# A minibinder for a pre-peptidase C-terminal domain

## The starting design

The starting design was a 71-residue minibinder with three helices and two strands, set against a pre-peptidase C-terminal domain-containing protein from Alkalispirochaeta.

Target sequence: MRPLFTALVVVLLGTVQAHGQDWQLAPAYGDRQLSAGFLPDPHLVRVVAGGDVDLSQVGYQGFISEAPDFDLWYKAGDEGLTITVENASGGTVLLVNDPRGHWHFRSSSGGSPPLIRFPTPPEGLYNIWVGSLRRGTYPSASLVITEFYPYPR

Starting binder: QRLTAEEIKEAFRRLKPSSGGRRERARRLLAEAAELLASGDNPELTDDGETFTLEELAESLRWNVEHNPDQ

Predicted starting complex, target first:
């Protein structure tokens, strides 16, 4: 049985207090274990971005669902790991809680899709949210998980 | 020599993201997969307990050709 408090998530959840990001909730679009060298690569998850949780409460931008959109259980190897969003029908943001409990945030507000790169990805659970830039919008999008660097141009 | 679908999968697994020539090698594997698909061969493949088709593997090879301009 895995201890409830093994992750540093309690610290992050405690700081938010709105509990808008709760990695303990079941992910809306499922979960997957991927080991380094996984195939197919990229792994693609179709999602609808957005939700009612306003990230401005913690100094970020955008709107997410309370539950993660996807949980990744990653077995690390010697390659980097990239999480990004493609083919979005509107503005998106990407929020990730990594296995060490660290939060990573990127927005498409710079004209490029949100992209988070882990050059030395820790092994374990990644909670992933794909949010919308604007309240009340729900862009369709593809969540992309890959060990092959997507070229960000 | 013609590759089987399993051999294409294993060659893709050995395609290291950090090595040079990734796009060219992905293009060659994609061409092999395309020949099998054109002949009507779209077998299921298994990796780490998950199944996918040769067509799905070819899609990820195409993604690598299109999105990874590095050598």
């Amino acid at each position: 049985m895995r201890p409830l408090f093994t992750a540093l998530v309690v610290v992050l959840l405690g700081t938010v207090q709105a509990h808008g990001q709760d990695w303990q909730l079941a992910p809306a679009y499922g979960d997957r274990q991927l080991s380094a060298g996984f195939l197919p690569d990229p792994h693609l998850v179709r999602v609808v971005a957005g939700g009612d949780v306003d990230l401005s409460q913690v100094g970020y931008q955008g709107f997410i669902s309370e539950a993660p959109d996807f949980d990744l259980w990653y077995k690390a190897g010697d390659e980097g790991l990239t999480i990004t969003v493609e083919n979005a029908s509107g503005g998106t943001v990407l929020l990730v809680n990594d296995p060490r409990g660290h939060w990573h945030f990127r927005s498409s507000s710079g004209g490029s899709p949100p992209l988070i790169r882990f050059p030395t990805p820790p092994e374990g659970l990644y909670n992933i949210w794909v949010g919308s830039l604007r309240r009340g919008t729900y862009p369709s999008a593809s969540l992309v998980i890959t060990e092959f660097y997507p070229y960000p141009r | 020599q013609r590759l089987t679908a399993e051999e294409i999968k294993e060659a893709f697994r050995r395609l290291k993201p950090s090595s040079g020539g990734r796009r060219e090698r992905a293009r060659r594997l994609l061409a092999e997969a395309a020949e099998l698909l054109a002949s009507g061969d779209n077998p299921e493949l298994t990796d780490d307990g998950e199944t996918f088709t040769l067509e799905e593997l070819a899609e990820s090879l195409r993604w690598n050709v299109e999105h990874n301009p590095d050598q």

Binder helix 1, helix 3 and both strands gathered around the target's L39–P42 loop. Helices 1 and 2 touched target F148, while strand 2 reached target R32. All structures and binding outcomes here were computed, not measured. Each candidate was made from the best design so far, called the parent, and compared with it. Residues belong to the binder unless assigned to the target.

## Around the target's L39–P42 loop

The first candidate was F52M/S60I/H67Y. F52 had rested on target L39 and P40, S60 lay against target P40 and D41, and H67 grazed target E86 and Y149–Y151. It ranked far lower, and the starting design stayed. No reliable pose emerged, but losing a flat ring or crowding the loop with a branched isoleucine could have spoiled the fit.

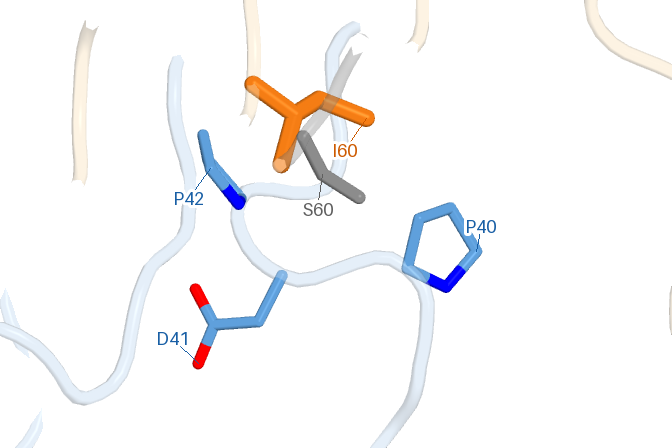
S60I beside target P40, D41 and P42, with the old side chain gray, the new one orange and target residues blue. Only one of the repeated predictions is pictured each time, with dashes for its possible hydrogen bonds; some don't hold up in repeat predictions, and the text doesn't count them.

R13P/L15A/D70E altered R13, which lay on target L39, L15, which brushed target F148, and D70, which had no lasting contact. This candidate was predicted to bind much worse and was dropped. Its placement was uncertain. Proline lacks the backbone NH needed for helical hydrogen bonding and may have distorted helix 1.

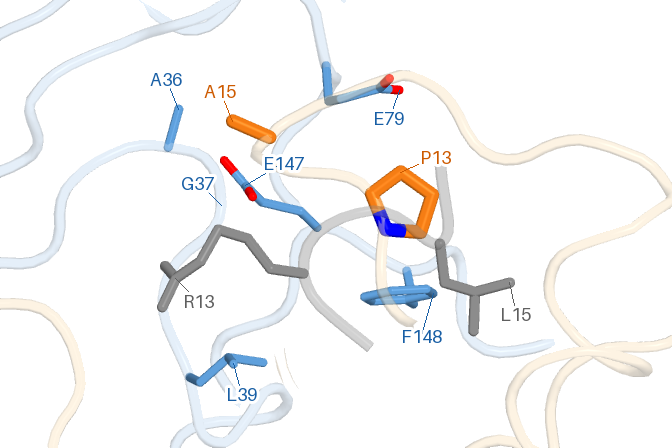
L15A and R13P laid onto the parent's pose, near target L39 and F148.

## Strand 2 and the helices

In E50Q/V65A, the old glutamate had formed a salt bridge with target R32, whereas V65 had no regular partner. The candidate was superior by the score and became the parent. Q50 hydrogen-bonded to target R32 and the backbone of target Q33, while A65 remained out of contact. An amide can both donate and accept hydrogen bonds, which may suit this strand, although V65A could also have contributed.

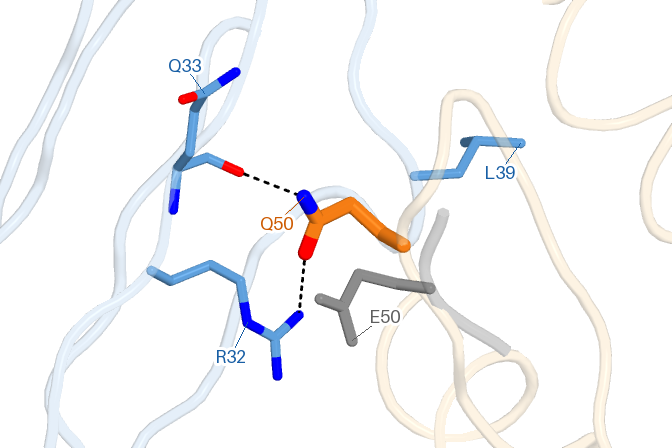
E50Q with target R32, Q33 and L39.

F12Q/S39A replaced a ring lying against target L39 and F148, along with a helix 2 serine outside the interface. The pair was predicted to destabilize the complex greatly and was discarded. Neither new residue held a contact, and the binder shifted. R22 gained salt bridges to target D41 and E147, but R13 left target L39 and L57 left target P40. The new charge pairs apparently could not replace the lost packing.

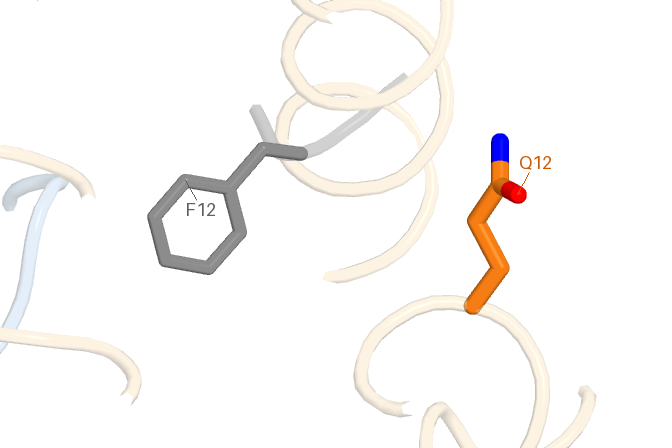
F12Q, with the old binder laid onto the new pose and no target residue near enough to draw.

Next came R22H/D48E/E56D. R22 had skimmed target F148, D48 had hydrogen-bonded to target S35, and E56 had just reached target P40. The candidate ranked lower and was not kept. H22 settled against target F148 and D56 kept its faint contact, but E48 lost the hydrogen bond. Glutamate's extra methylene may have misplaced the carboxylate.

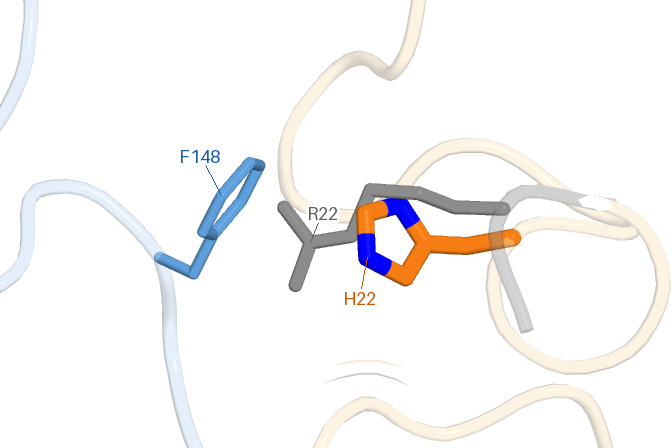
R22H next to target F148.

F12L/Q50M changed both the ring on target L39 and F148 and the amide bonded to target R32 and Q33. Expected to be a much weaker binder, it left the parent in place. It could not be positioned reliably. Methionine cannot reproduce the amide's hydrogen bonds, and leucine may have fitted less well than the ring.

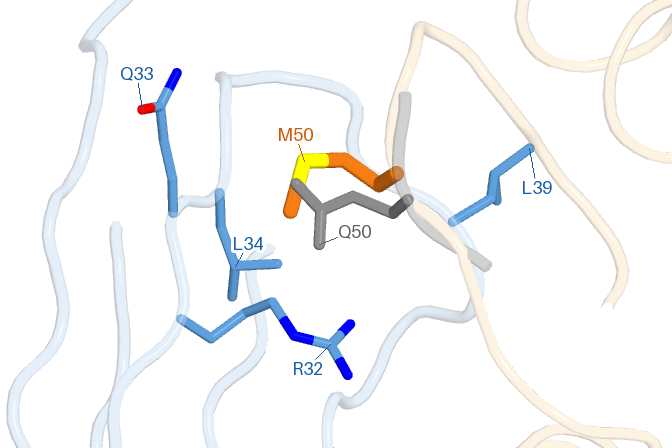
Q50M near target R32, Q33, L34 and L39.

## Helix 3 and its neighbours

L15F/R22L/W63F involved two residues at the fringe of target F148, plus W63, which covered target P42, V144, T146 and Y149 and hydrogen-bonded to target E86. The candidate was inferior by the score and was set aside. F15 and L22 both lay against target F148, although F12 lost that contact. F63 touched target P42, E86 and P150 but no longer reached V144 or T146. Its smaller ring, lacking the indole NH, may explain the decline.

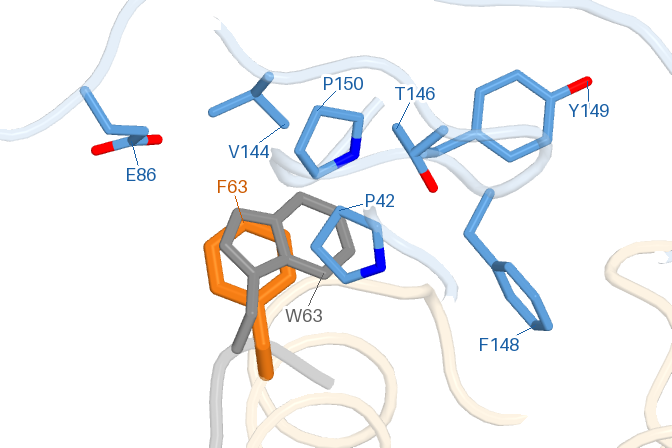
W63F among target P42, E86, V144, T146 and F148–P150.

Q50E/E56N/L57K restored the original glutamate in place of the amide bonded to target R32 and Q33. It also changed E56, which grazed target P40, and L57, which sat against it. Predicted binding was far worse, so the parent stayed. No dependable pose was found. Since the starting design had accommodated E50, placing a charged lysine against the nonpolar proline was a plausible additional cost.

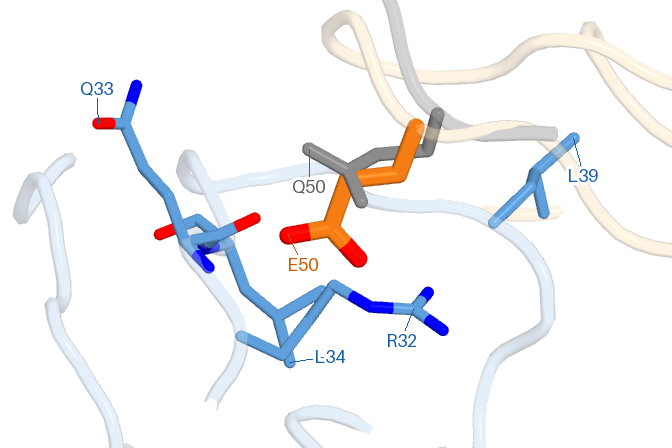
Q50E laid onto the parent's pose, near target R32, Q33, L34 and L39.

In D47L/N64R, D47 had lain on target L39, while N64 had touched target F148 and hydrogen-bonded to the backbone of target D41. The candidate ranked much lower and was abandoned. Both replacements kept those contacts, and R64 also pressed against target D41 and P42. However, the binder moved, taking F12 and R13 off target L39. The long arginine may have been accommodated at the expense of helix 1.

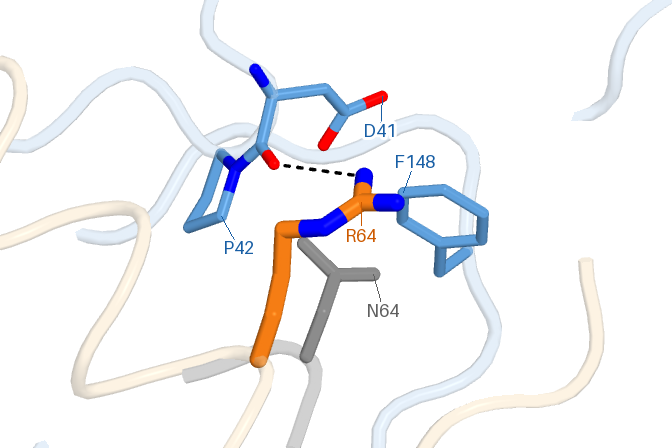
N64R with target D41, P42 and F148.

## Helix 1 against target L39, D41 and F148

F12Q/L15M/P17Q changed F12 on target L39 and F148, L15 at the edge of target F148, and P17 on target E79 and F148. The set was predicted to destabilize the complex severely and was not retained. Its pose was unresolved. All three residues had touched target F148, so altering them together may have removed too much support.

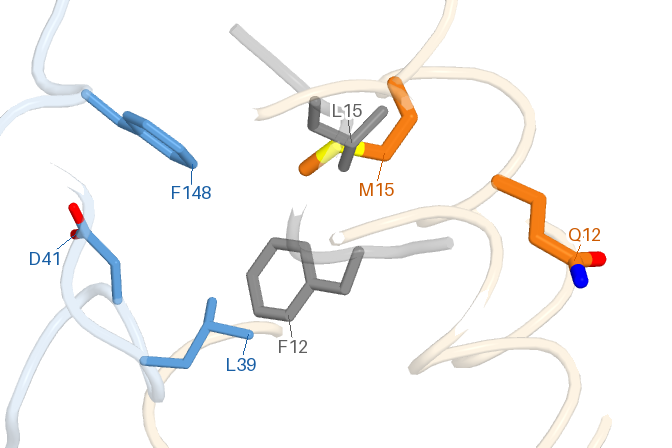
F12Q and L15M laid onto the parent's pose, near target L39, D41 and F148.

F12Q/R22L/N68L again replaced the ring on target L39 and F148, now with R22, which brushed target F148, and N68, which brushed target P150. This combination was predicted to bind better and became the parent. Q12 lay on target L39 and hydrogen-bonded to the backbone of target D41. L22 made no lasting contact, L68 covered target F148, and K16 engaged target D41 and the F38 backbone. L68 may have supplied the nonpolar contact given up by F12, which would explain why F12Q had fared poorly in other combinations.

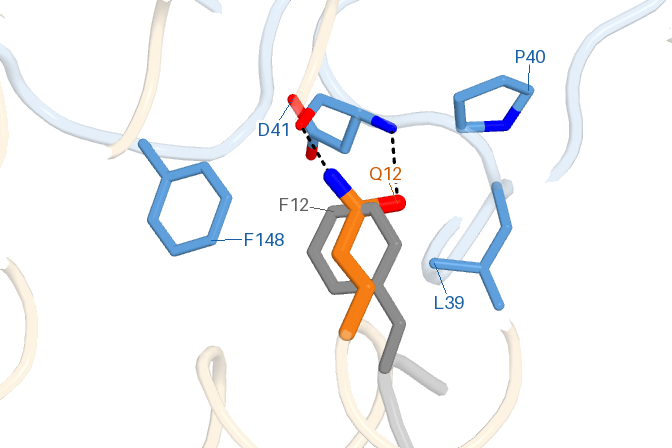
F12Q with target L39, P40, D41 and F148.

Q12F/R13F/N64L replaced Q12 and R13, both on target L39, and N64, which like Q12 bonded to the target D41 backbone. It was inferior by the score and went no further. Both phenylalanines lay on target L39, and L64 touched target P42 and F148. The hydrogen bonds to target D41 disappeared, as did K16's hold on the loop and D48's bond to target S35. Nonpolar packing was probably a poor substitute for these polar contacts.

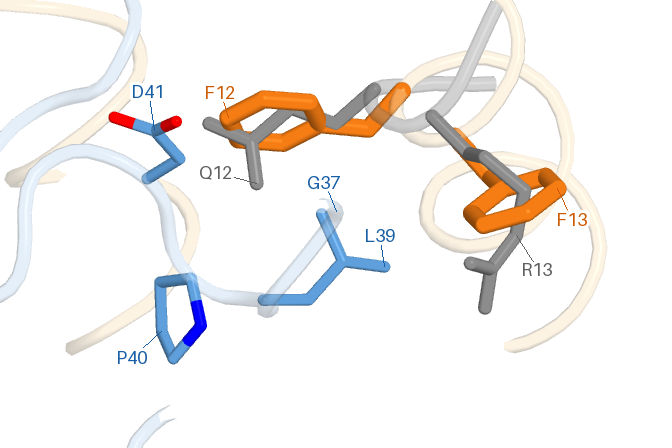
Q12F and R13F beside target G37, L39, P40 and D41.

## The N-terminal loop, helix 1 and the interface rim

L3M/P17E changed two residues with no persistent target contact in this parent. The candidate ranked far higher, and both mutations were carried forward. Neither new side chain engaged the target steadily, so the contacts did not explain the gain. Removing a proline from helix 1 might have helped indirectly.

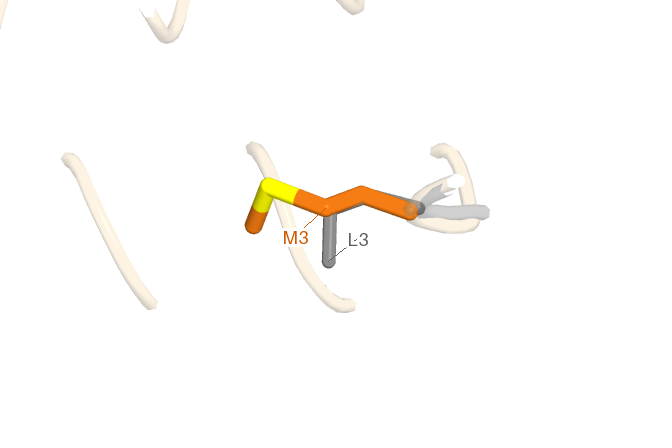
L3M, with no target residue near enough to draw.

L15A/K16R/E66L altered L15, which grazed target F148, and E66, which lay near the like-charged target E86. It also replaced K16, which touched target G37 and F148, bonded to the target F38 backbone, and formed salt bridges with target D41 and E147. The candidate was expected to be a far weaker binder and was dropped. R16 preserved the lysine's contacts and L66 removed the like-charge pairing, but A15 lost contact and T51's backbone bond to target R32 vanished. These changes hardly explained so large a decline, though alanine may have supported helix 1 less well.

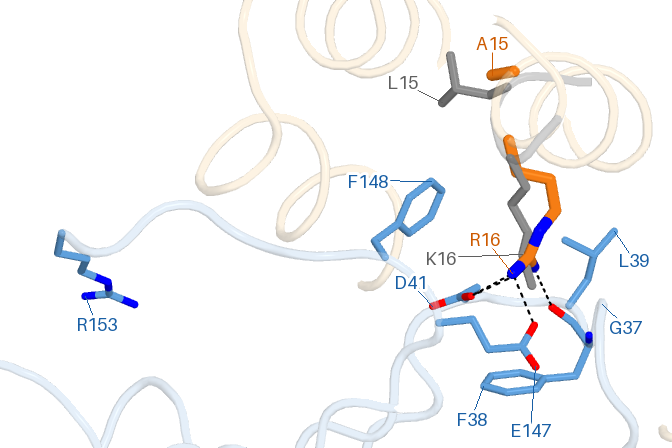
K16R and L15A near target G37–L39, D41, E147 and F148.

K16F/Q50K replaced the lysine bridging target D41 and E147 and the glutamine bonded to target R32. It was predicted to bind worse, leaving the parent unchanged. F16 lay against target L39, D41 and F148 without the salt bridges or backbone bond. K50 touched target Q33 instead of R32, and L57 and S60 left target P40. The lost polar contacts, and a lysine near a target arginine, were both plausible costs.

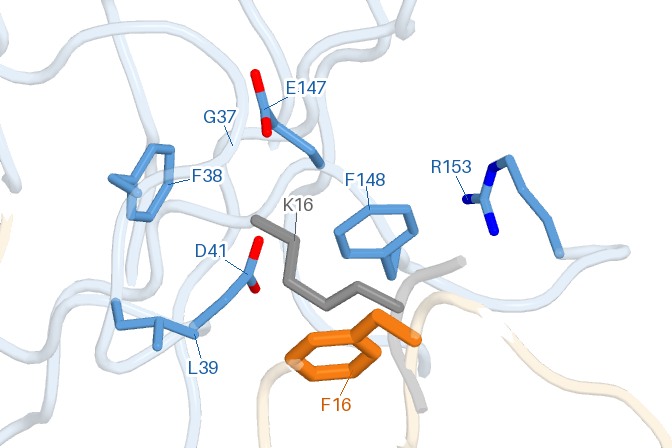
K16F near target G37–L39, D41, E147 and F148.

K9N/L15N/D47R changed K9 and L15, which lightly touched target L39 and F148 respectively, and D47, which rested on target L39. It ranked far lower and was discarded. No trustworthy pose was obtained. Asparagine is a poor helix former, so introducing it twice may have weakened helix 1.

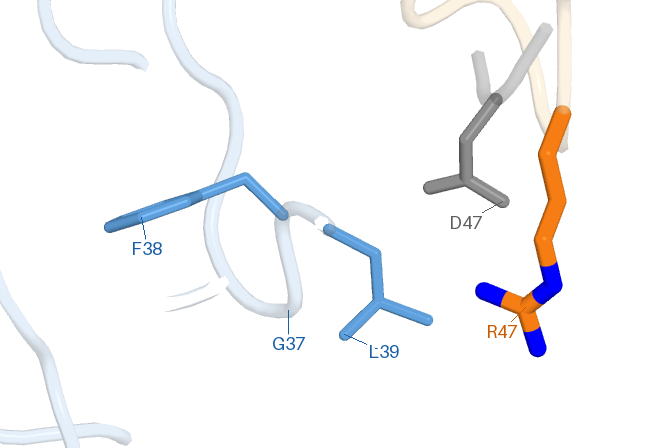
D47R beside target G37, F38 and L39.

## What the target asks of a binder

The best design carried L3M/F12Q/P17E/R22L/E50Q/V65A/N68L. It ranked far above the start, and its interface was predicted with confidence.

Final binder: QRMTAEEIKEAQRRLKESSGGLRERARRLLAEAAELLASGDNPELTDDGQTFTLEELAESLRWNAEHLPDQ

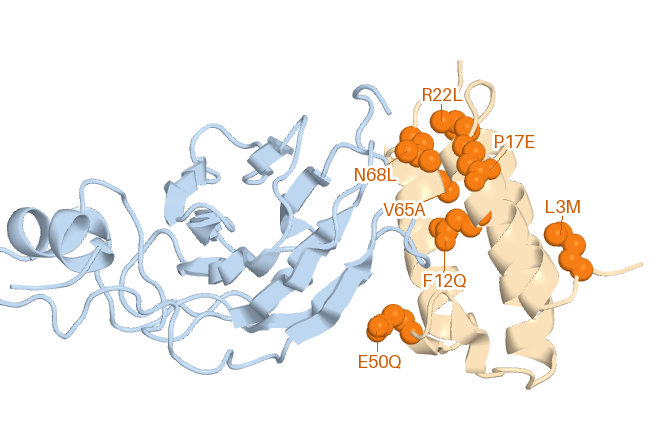
The whole final complex, with the target pale blue, the binder pale orange and side chains differing from the start as orange spheres.

Because mutations came in groups, individual preferences remained inferences. The predictions favored close packing around the target's L39–P42 loop, supplied by R13, D47, the aromatic F52, the nonpolar L57 and the small S60. They also favored polar partners for that loop: the amides Q12 and N64 for the target D41 backbone, and the positive K16 for target D41 and E147. Q12 appeared useful only alongside L22 and L68, the latter covering target F148.

Along the target's strands, the preferred design used the large W63 ring over V144 and T146, a neutral Q50 at R32, the short D48 at S35, and a positive R62 at E86. The predictions disfavored candidates that put proline or asparagine into helix 1, replaced L15, enlarged positions 60 or 64, or traded the loop's hydrogen bonds for nonpolar bulk.